The starting design was a 117-residue nanobody set against 5-hydroxyisourate hydrolase from a protostome, an enzyme of uric acid breakdown. Every structure and outcome here reflects how a predictive model saw the interface, and none was measured at the bench.

Target sequence: MAQGSPLTTHILDTARGCPARNVPISLYRRQNDGWHLLANGATNNDGRCPGLLTQQQFTQGTYKLYFDTGAYYNMLDEKGFFPYVEVVFVINEPNQHYHVPLLLSPYSYSTYRGS

Starting nanobody: QVQLQESGGGLVQPGGSLRLSCAASGSTVSTNAVGWYRQAPGKQREPVAISLSPGTIEYAEPVKGRFTISRDNAQNKVYLQMNSLKPEDTAVYYCWLFDKGTEEMSWGQGTQVTVSS

Here is the predicted structure of the unmutated complex.
Amino acid sequence: MAQGSPLTTHILDTARGCPARNVPISLYRRQNDGWHLLANGATNNDGRCPGLLTQQQFTQGTYKLYFDTGAYYNMLDEKGFFPYVEVVFVINEPNQHYHVPLLLSPYSYSTYRGS
Amino acid sequence: QVQLQESGGGLVQPGGSLRLSCAASGSTVSTNAVGWYRQAPGKQREPVAISLSPGTIEYAEPVKGRFTISRDNAQNKVYLQMNSLKPEDTAVYYCWLFDKGTEEMSWGQGTQVTVSS
């Protein structure tokens, strides 16, 4: 079941007061030779992207979530300041659940670690 | 359940001031995203002032310099101080809260602000 994923995200479009759907997302893990792609997806109608990775894939390390906010605004025929947003974070305890959402507007974004 | 109750709306002359208040229950103002949206007749609801966190605040261009959003963590309230009001500010104003723990958005029922001579 998708709720078993140890790493989740959620994108909210604060300018419109609704979930940001169809935002392309890529998840990477830092390796010696750069960023290693672990998953691709896009947000659903609730602004979520379930099933990004399994518990077995989730180990200690540095991770990056890439949010293609430019593609999102292009689909809405709008302009935003951020062509994409990257959030880099460190996982020391991979047996915990991590939530890394994005609160997005055309000229600002916010993220936080949820659980 | 999260409940939001707005108050402070009314009729005011151009150039006047109003302070809107939003009392929250079932969620905490201090730790969540809060804001004010408005909807004028025949128009879509639009953001007015959004506080994504205590240090991250966005204002819509037509209200910059005139409106101020603030939080009262002790009373669990959100305020919108509206100064230099114009007829185009006439709308129903809605309090908004996004609970970061449950990831649910909540809306108040709205309070009418009318700016007219």

Residues are numbered sequentially along each chain, not by an antibody scheme. The nanobody met the target with its framework, CDR2 and CDR3. In the framework, Y37 hydrogen-bonded to the backbone of target T14 and rested against target G17, while P47 touched target A15. In CDR2, L52 lay against target T14, L103 and S110, and E58 hydrogen-bonded to target S105 and S108.

From CDR3, W96, F98 and M105 gathered around target L12, and K100 leaned on target Y112. The binder's E103 hydrogen-bonded to target H10 and H99 and formed a salt bridge with target R48. Each variant below was made from the best design so far and compared with it.

## Variant 1: T56P/F98D

The paired replacements T56P/F98D lowered computed binding, and the starting design was kept. The binder's T56 had only grazed target S108, whereas F98 had covered target H10, L12 and L103. The variant could not be placed reliably. A charge beside two leucines could be costly, and proline could strain CDR2, but the pair did not separate these possibilities.

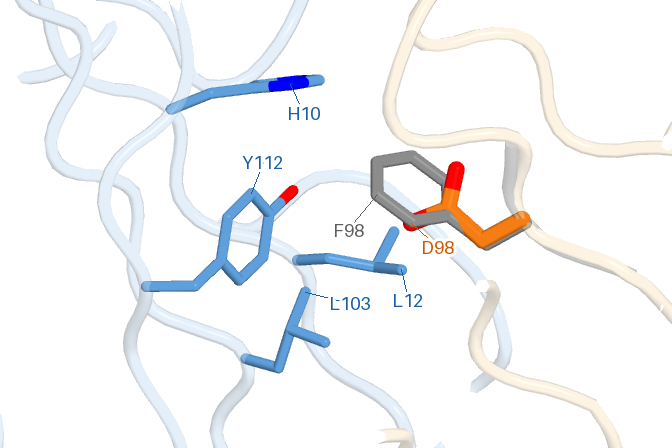
F98D laid onto the earlier pose, with the old side chain gray, the new one orange, and target H10, L12, L103 and Y112 blue. Throughout, dashed lines are the polar contacts of just the one model drawn; only those that persist from model to model count as bonds in the text.

## Variant 2: L52F/E58N

L52F/E58N underperformed in silico and was dropped. In CDR2, L52 had fitted against target T14, L103 and S110, and E58 had hydrogen-bonded to target S105 and S108. No dependable pose emerged. Phenylalanine may have been too bulky for the leucine's place, or the neutral asparagine a poorer partner for the serines.

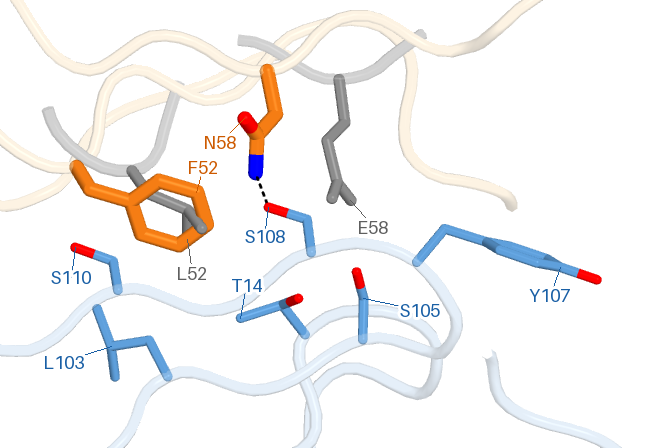
L52F/E58N near target T14, L103, S105, S108 and S110.

## Variant 3: F98P

F98P was predicted to be harmful, so the starting design stayed. The phenylalanine's contacts with target H10, L12 and L103 gave way to an uncertain pose. Proline is nonpolar, but it restricts the backbone and lacks an amide hydrogen, which may have distorted this part of CDR3.

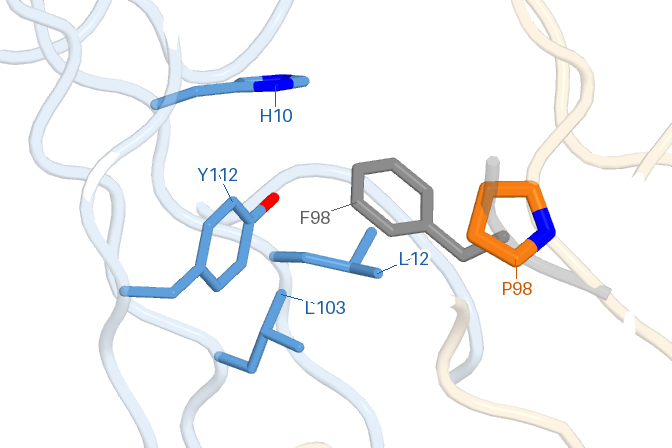
F98P laid onto the earlier pose, beside target H10, L12 and L103.

## Variant 4: T56H

Computed binding went down with T56H, which was set aside. The CDR2 threonine had made only a glancing contact with target S108, yet the histidine variant had no trustworthy pose. So faint a contact did not explain the result.

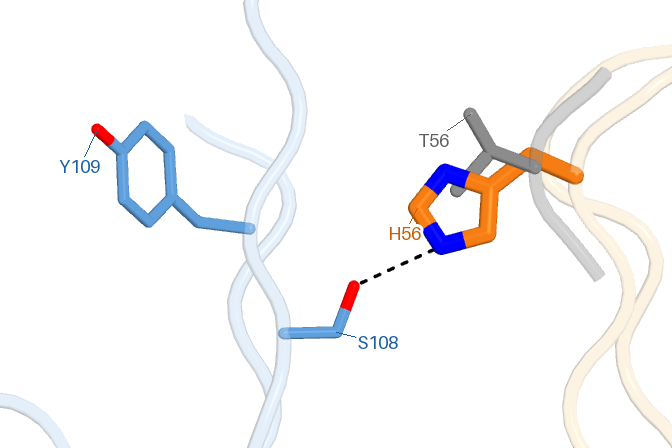
T56H beside target S108 and Y109.

## Variant 5: E58D

E58D outperformed the starting design in silico and became the best design so far. The glutamate had hydrogen-bonded to target S105 and S108. The aspartate instead nestled against target S105, P106 and Y107 and hydrogen-bonded to the backbone of that tyrosine.

Elsewhere, the binder's I50 and W96 gained contact with target T14, and its L52 reached target Y109. Aspartate keeps the negative charge on a side chain one carbon shorter, which plausibly let CDR2 settle closer to the target loop.

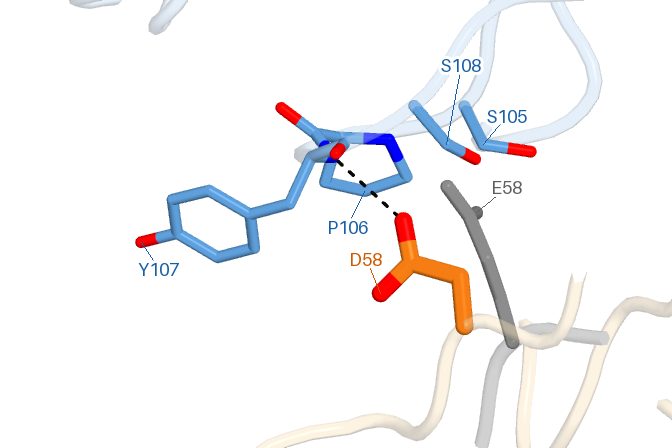
E58D with target S105, P106, Y107 and S108.

## Variant 6: E103Y

With E103Y, computed binding fell sharply, and the E58D design was retained. The CDR3 glutamate had hydrogen-bonded to target H10 and H99 and paired with target R48. The tyrosine variant could not be positioned with any certainty. A large neutral ring was probably a poor substitute for a compact carboxylate among these polar side chains.

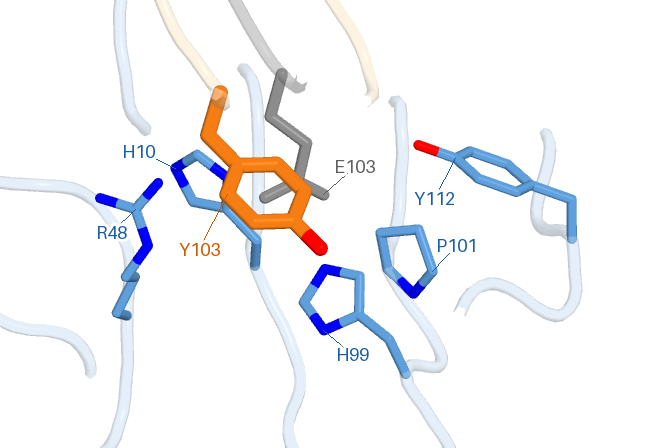
E103Y among target H10, R48 and H99.

## Variant 7: E103R

E103R underperformed by a wide margin in silico and was discarded, having produced no reliable pose. Arginine reversed the charge facing target R48 and offered hydrogen-bond donors to target H10 and H99, where glutamate had offered acceptors. Together with the tyrosine result, this suggested a site suited to an acid.

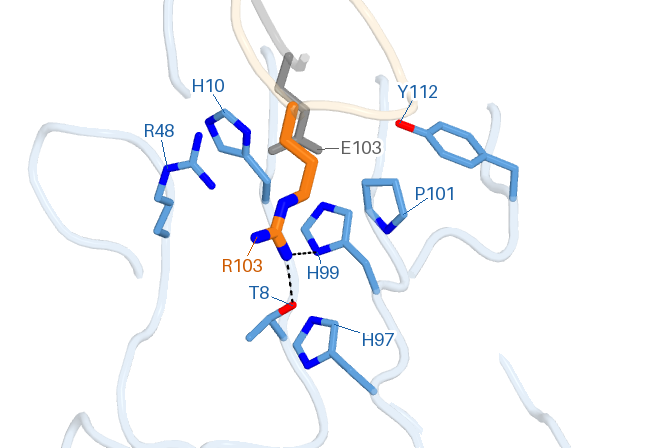
E103R near target H10, R48, H99 and Y112.

## Variant 8: T56S

T56S was predicted to be very harmful and was not kept. Serine removed just a methyl group from a binder residue that hardly met target S108, yet the pose became uncertain. The contacts offered no explanation, though threonine's branched side chain may have helped CDR2 hold its shape.

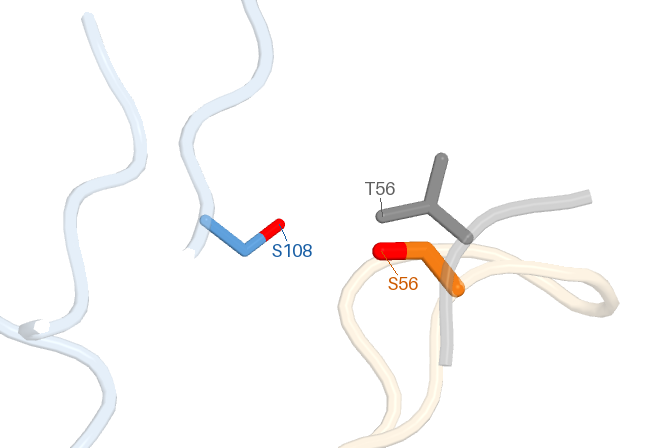
T56S next to target S108.

## Variant 9: I50F/M105F

Computed binding dropped steeply for I50F/M105F, leaving the E58D design in place. The binder's I50 had touched target T14, and its M105 had stretched across target L12, G17, C18 and P19. With rigid rings at both positions, no convincing pose was found. Either ring might have crowded the interface, and this variant alone could not say which.

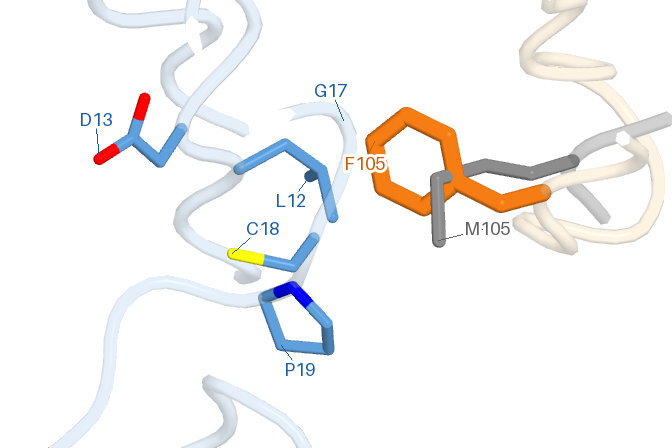
M105F against target L12, G17, C18 and P19.

## Variant 10: D58Y/F98S

D58Y/F98S greatly underperformed in silico and was rejected. The binder's D58 had fitted against target S105, P106 and Y107, and its F98 against target L12 and L103. The variant lacked a dependable pose. It put a bulky ring in place of a short acid and a small polar group in place of a hydrophobic one, and either could have done the damage.

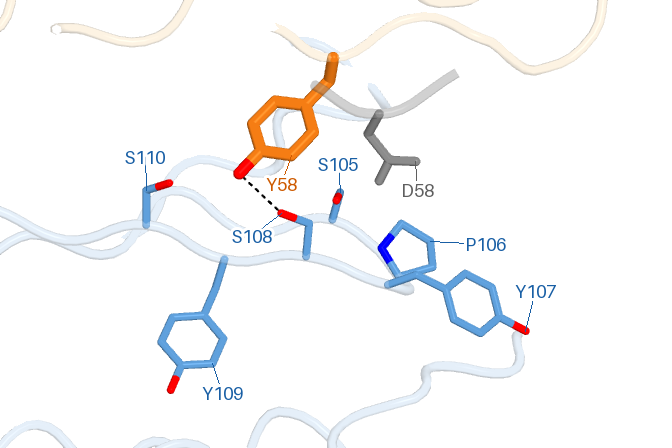
D58Y beside target S105, P106, Y107 and S108.

## Variant 11: A33K

A33K, in CDR1, sent computed binding far down and went no further. The alanine had just brushed target L103, and the lysine variant could not be placed with confidence. A lightly touching residue may still have little room around it, and a long charged side chain probably fitted badly next to that leucine.

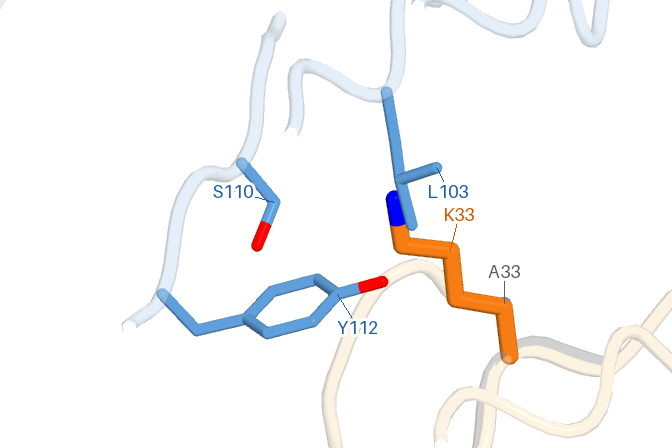
A33K laid onto the earlier pose, near target L103, S110 and Y112.

## Variant 12: I50S/E103N

The combination I50S/E103N was predicted to be strongly harmful and was dropped. No reliable pose was obtained. Serine took away the hydrophobic bulk that the binder's I50 had set against target T14. Asparagine, shorter than glutamate and uncharged, was presumably less able to engage target H10, R48 and H99. Their separate costs remained unknown.

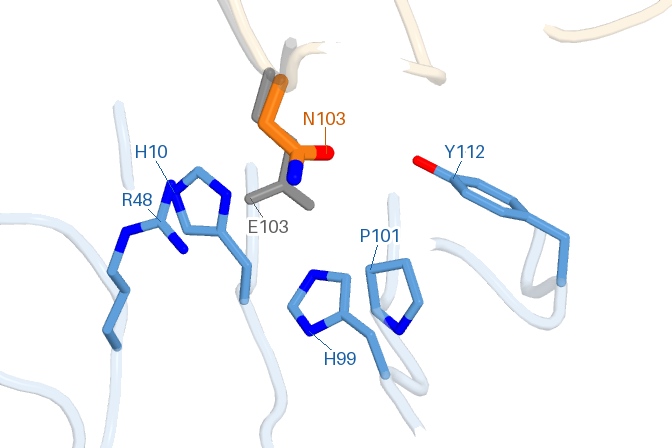
E103N laid onto the earlier pose, with target H10, R48 and H99.

## Variant 13: K100I/M105L

K100I/M105L underperformed badly in silico, so the best design so far was unchanged. In CDR3, K100 had lain along target Y112, and M105 across target L12, G17, C18 and P19. The new pose was uncertain. Both replacements exchanged a long side chain for a shorter, branched one that may have matched these surfaces less well, but neither was tested alone.

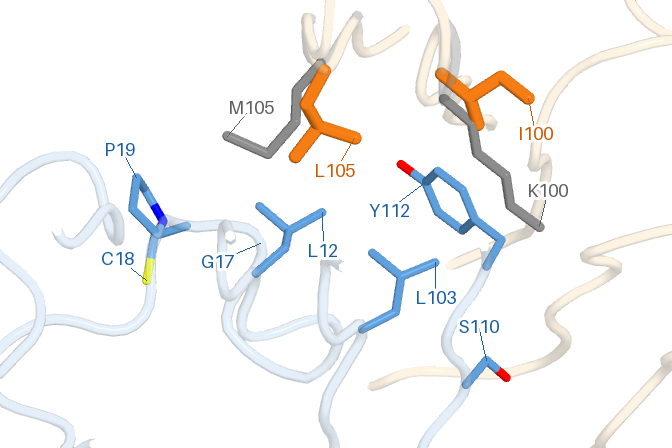
K100I/M105L with target L12, G17, C18, P19 and Y112.

## Variant 14: L52E

L52E caused a large fall in computed binding and was not carried forward. By then the binder's leucine was surrounded by target T14, L103, S105, Y109 and S110. The glutamate variant had no credible pose. Burying a carboxylate there would probably cost more in lost hydration than the nearby hydroxyl groups could repay.

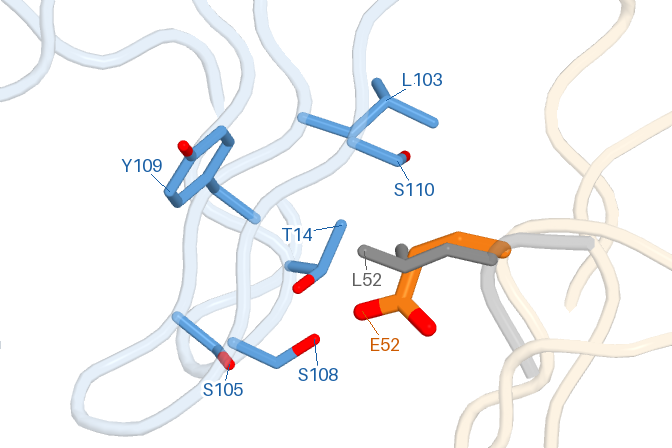
L52E amid target T14, L103, S105, Y109 and S110.

## Variant 15: M105H

M105H was predicted to do considerable harm, and the E58D design stayed. The methionine had covered a largely nonpolar patch made of target L12, G17, C18 and P19. With histidine the pose was unresolved, perhaps because its ring nitrogens need polar partners that this patch supplied poorly.

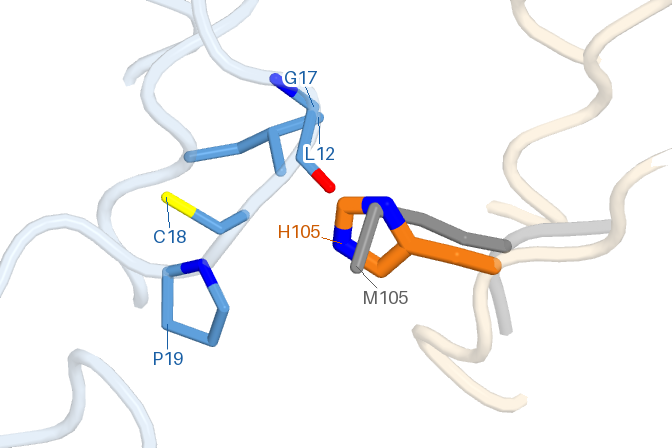
M105H facing target L12, G17, C18 and P19.

## Variant 16: S53T/M105F

Computed binding went up greatly with S53T/M105F, which became the best design so far. In CDR2, S53 had made no consistent contact, and T53 only skimmed target S110. In CDR3, F105 kept the methionine's contacts with target L12, G17 and C18 and exchanged target P19 for T14. The binder's Y37 added hydrogen bonds to the backbone of target A15 and G17, while its W96 lost touch with target L12.

The nonpolar ring may have seated the framework better against this part of the target, although the threonine could also have contributed. The result also pointed to I50F as the likelier problem in variant 9.

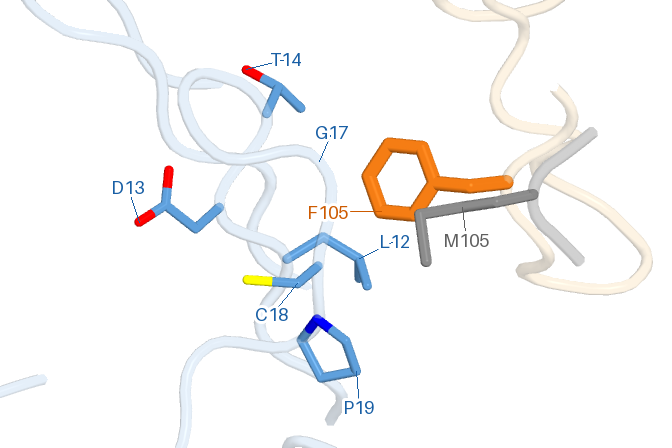
M105F with target L12, T14, G17, C18 and P19.

## Variant 17: I50D

I50D fell far short of the best design so far in silico and was discarded. The isoleucine had touched target T14, A15 and S105. The aspartate stayed against target T14 and hydrogen-bonded to target S105, but lost target A15.

The binder's Y37 also lost its hydrogen bonds to the backbone of target T14 and A15. New contacts from the binder's R45, W96 and F105 to target R16, G17 and P19, respectively, suggested a shifted pose. The added hydrogen bond apparently could not make up for the lost hydrophobic fit and backbone bonds.

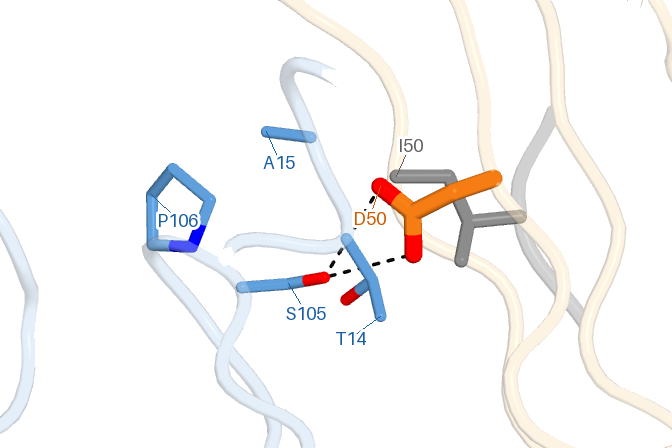
I50D near target T14, A15, S105 and P106.

## Variant 18: F98V

F98V was predicted to be helpful and joined the best design so far. The phenylalanine had touched target L12 and L103, and valine kept only the contact with L12. The binder's Y37 now pressed against target G17. Its E103 gained contact with target P101 and a hydrogen bond to target Y112, while giving up the salt bridge to target R48.

A smaller side chain may have let CDR3 resettle. Unlike the aspartate, serine and proline tried earlier, valine preserved both hydrophobic character and an ordinary backbone. The salt bridge appeared dispensable in this setting.

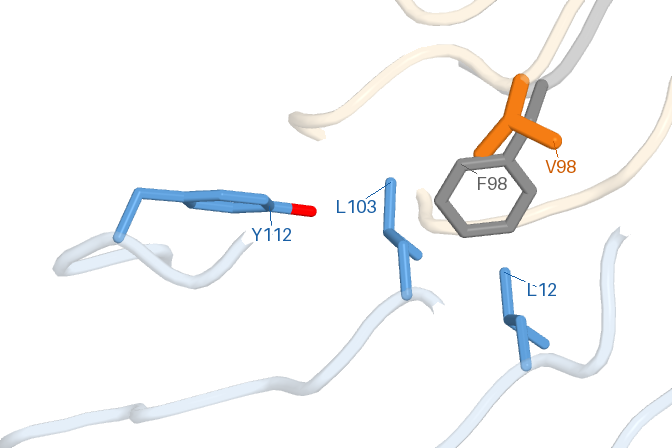
F98V beside target L12, L103 and Y112.

## Variant 19: I50F/L52I

I50F/L52I drove computed binding far down and was not adopted. The binder's F50 touched only target S105, losing target T14 and A15. Its I52 kept target L103 and S110 but lost target T14, S105, S108 and Y109. The unchanged D58 also lost its hydrogen bonds to target S105 and the backbone of target Y107, along with its contact with target P106.

Both replacements were hydrophobic, so shape was the likely difficulty. A larger ring and a relocated branch together seemed to loosen CDR2, though their shares could not be separated.

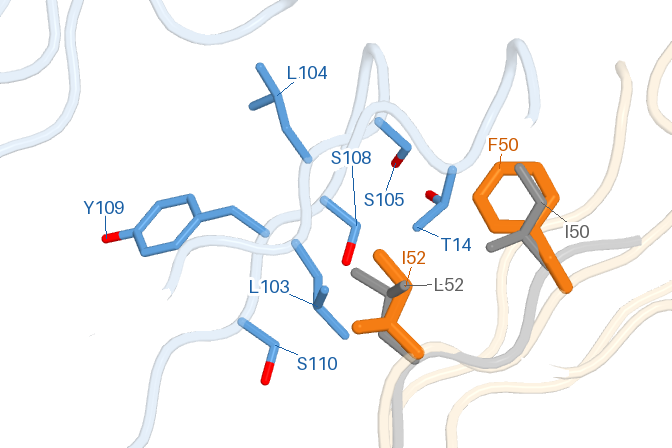
I50F/L52I with target T14, L103, S105, S108, Y109 and S110.

## The final design

The best design overall was variant 18, carrying S53T/E58D/F98V/M105F. It far outperformed the starting design in silico, and its interface was predicted with confidence.

Final nanobody: QVQLQESGGGLVQPGGSLRLSCAASGSTVSTNAVGWYRQAPGKQREPVAISLTPGTIDYAEPVKGRFTISRDNAQNKVYLQMNSLKPEDTAVYYCWLVDKGTEEFSWGQGTQVTVSS

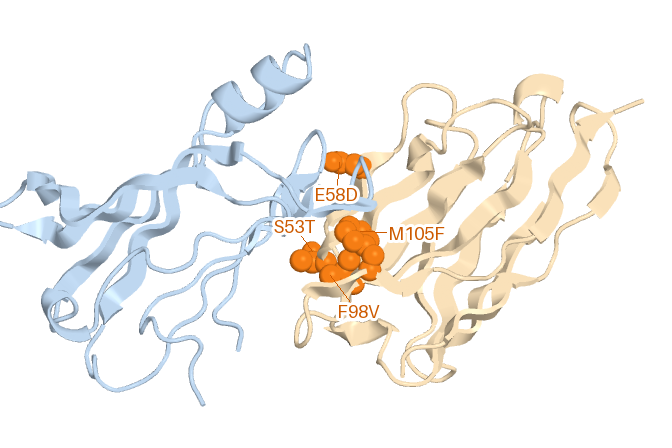
The whole final complex, with the target pale blue, the binder pale orange and the side chains that differ from the start as orange spheres.

## What this target wants from a binder

The predictions favored a closely fitted hydrophobic center flanked by two acids. Around target L12 through C18, they favored valine at binder position 98 and phenylalanine at 105, the latter introduced together with T53. The binder's Y37 hydrogen-bonded to the backbone of target T14 and G17, supported by binder P47, W96 and W107, though none of these was varied. In CDR2, the preferred residues were isoleucine at 50, against target T14, A15 and S105, and leucine at 52, against target T14, L103 and S108 through S110.

On one flank, the predictions favored a short aspartate at binder position 58, bonding to target S105 and the backbone of target Y107 and S108. On the other, they favored glutamate at binder position 103, bonding to target H10, H99 and Y112, with the binder's K100 alongside that tyrosine.

On the binder, the predictions argued against acids at 50 and 52, lysine at 33, proline at 98, histidine at 105, and tyrosine or arginine at 103. Rings at 50 and 52 and polar residues at 98 appeared only in pairs that lowered computed binding, so they were suspect with less certainty. Every variant that replaced T56 also underperformed in silico, so the predictions favored leaving it alone despite its faint contact.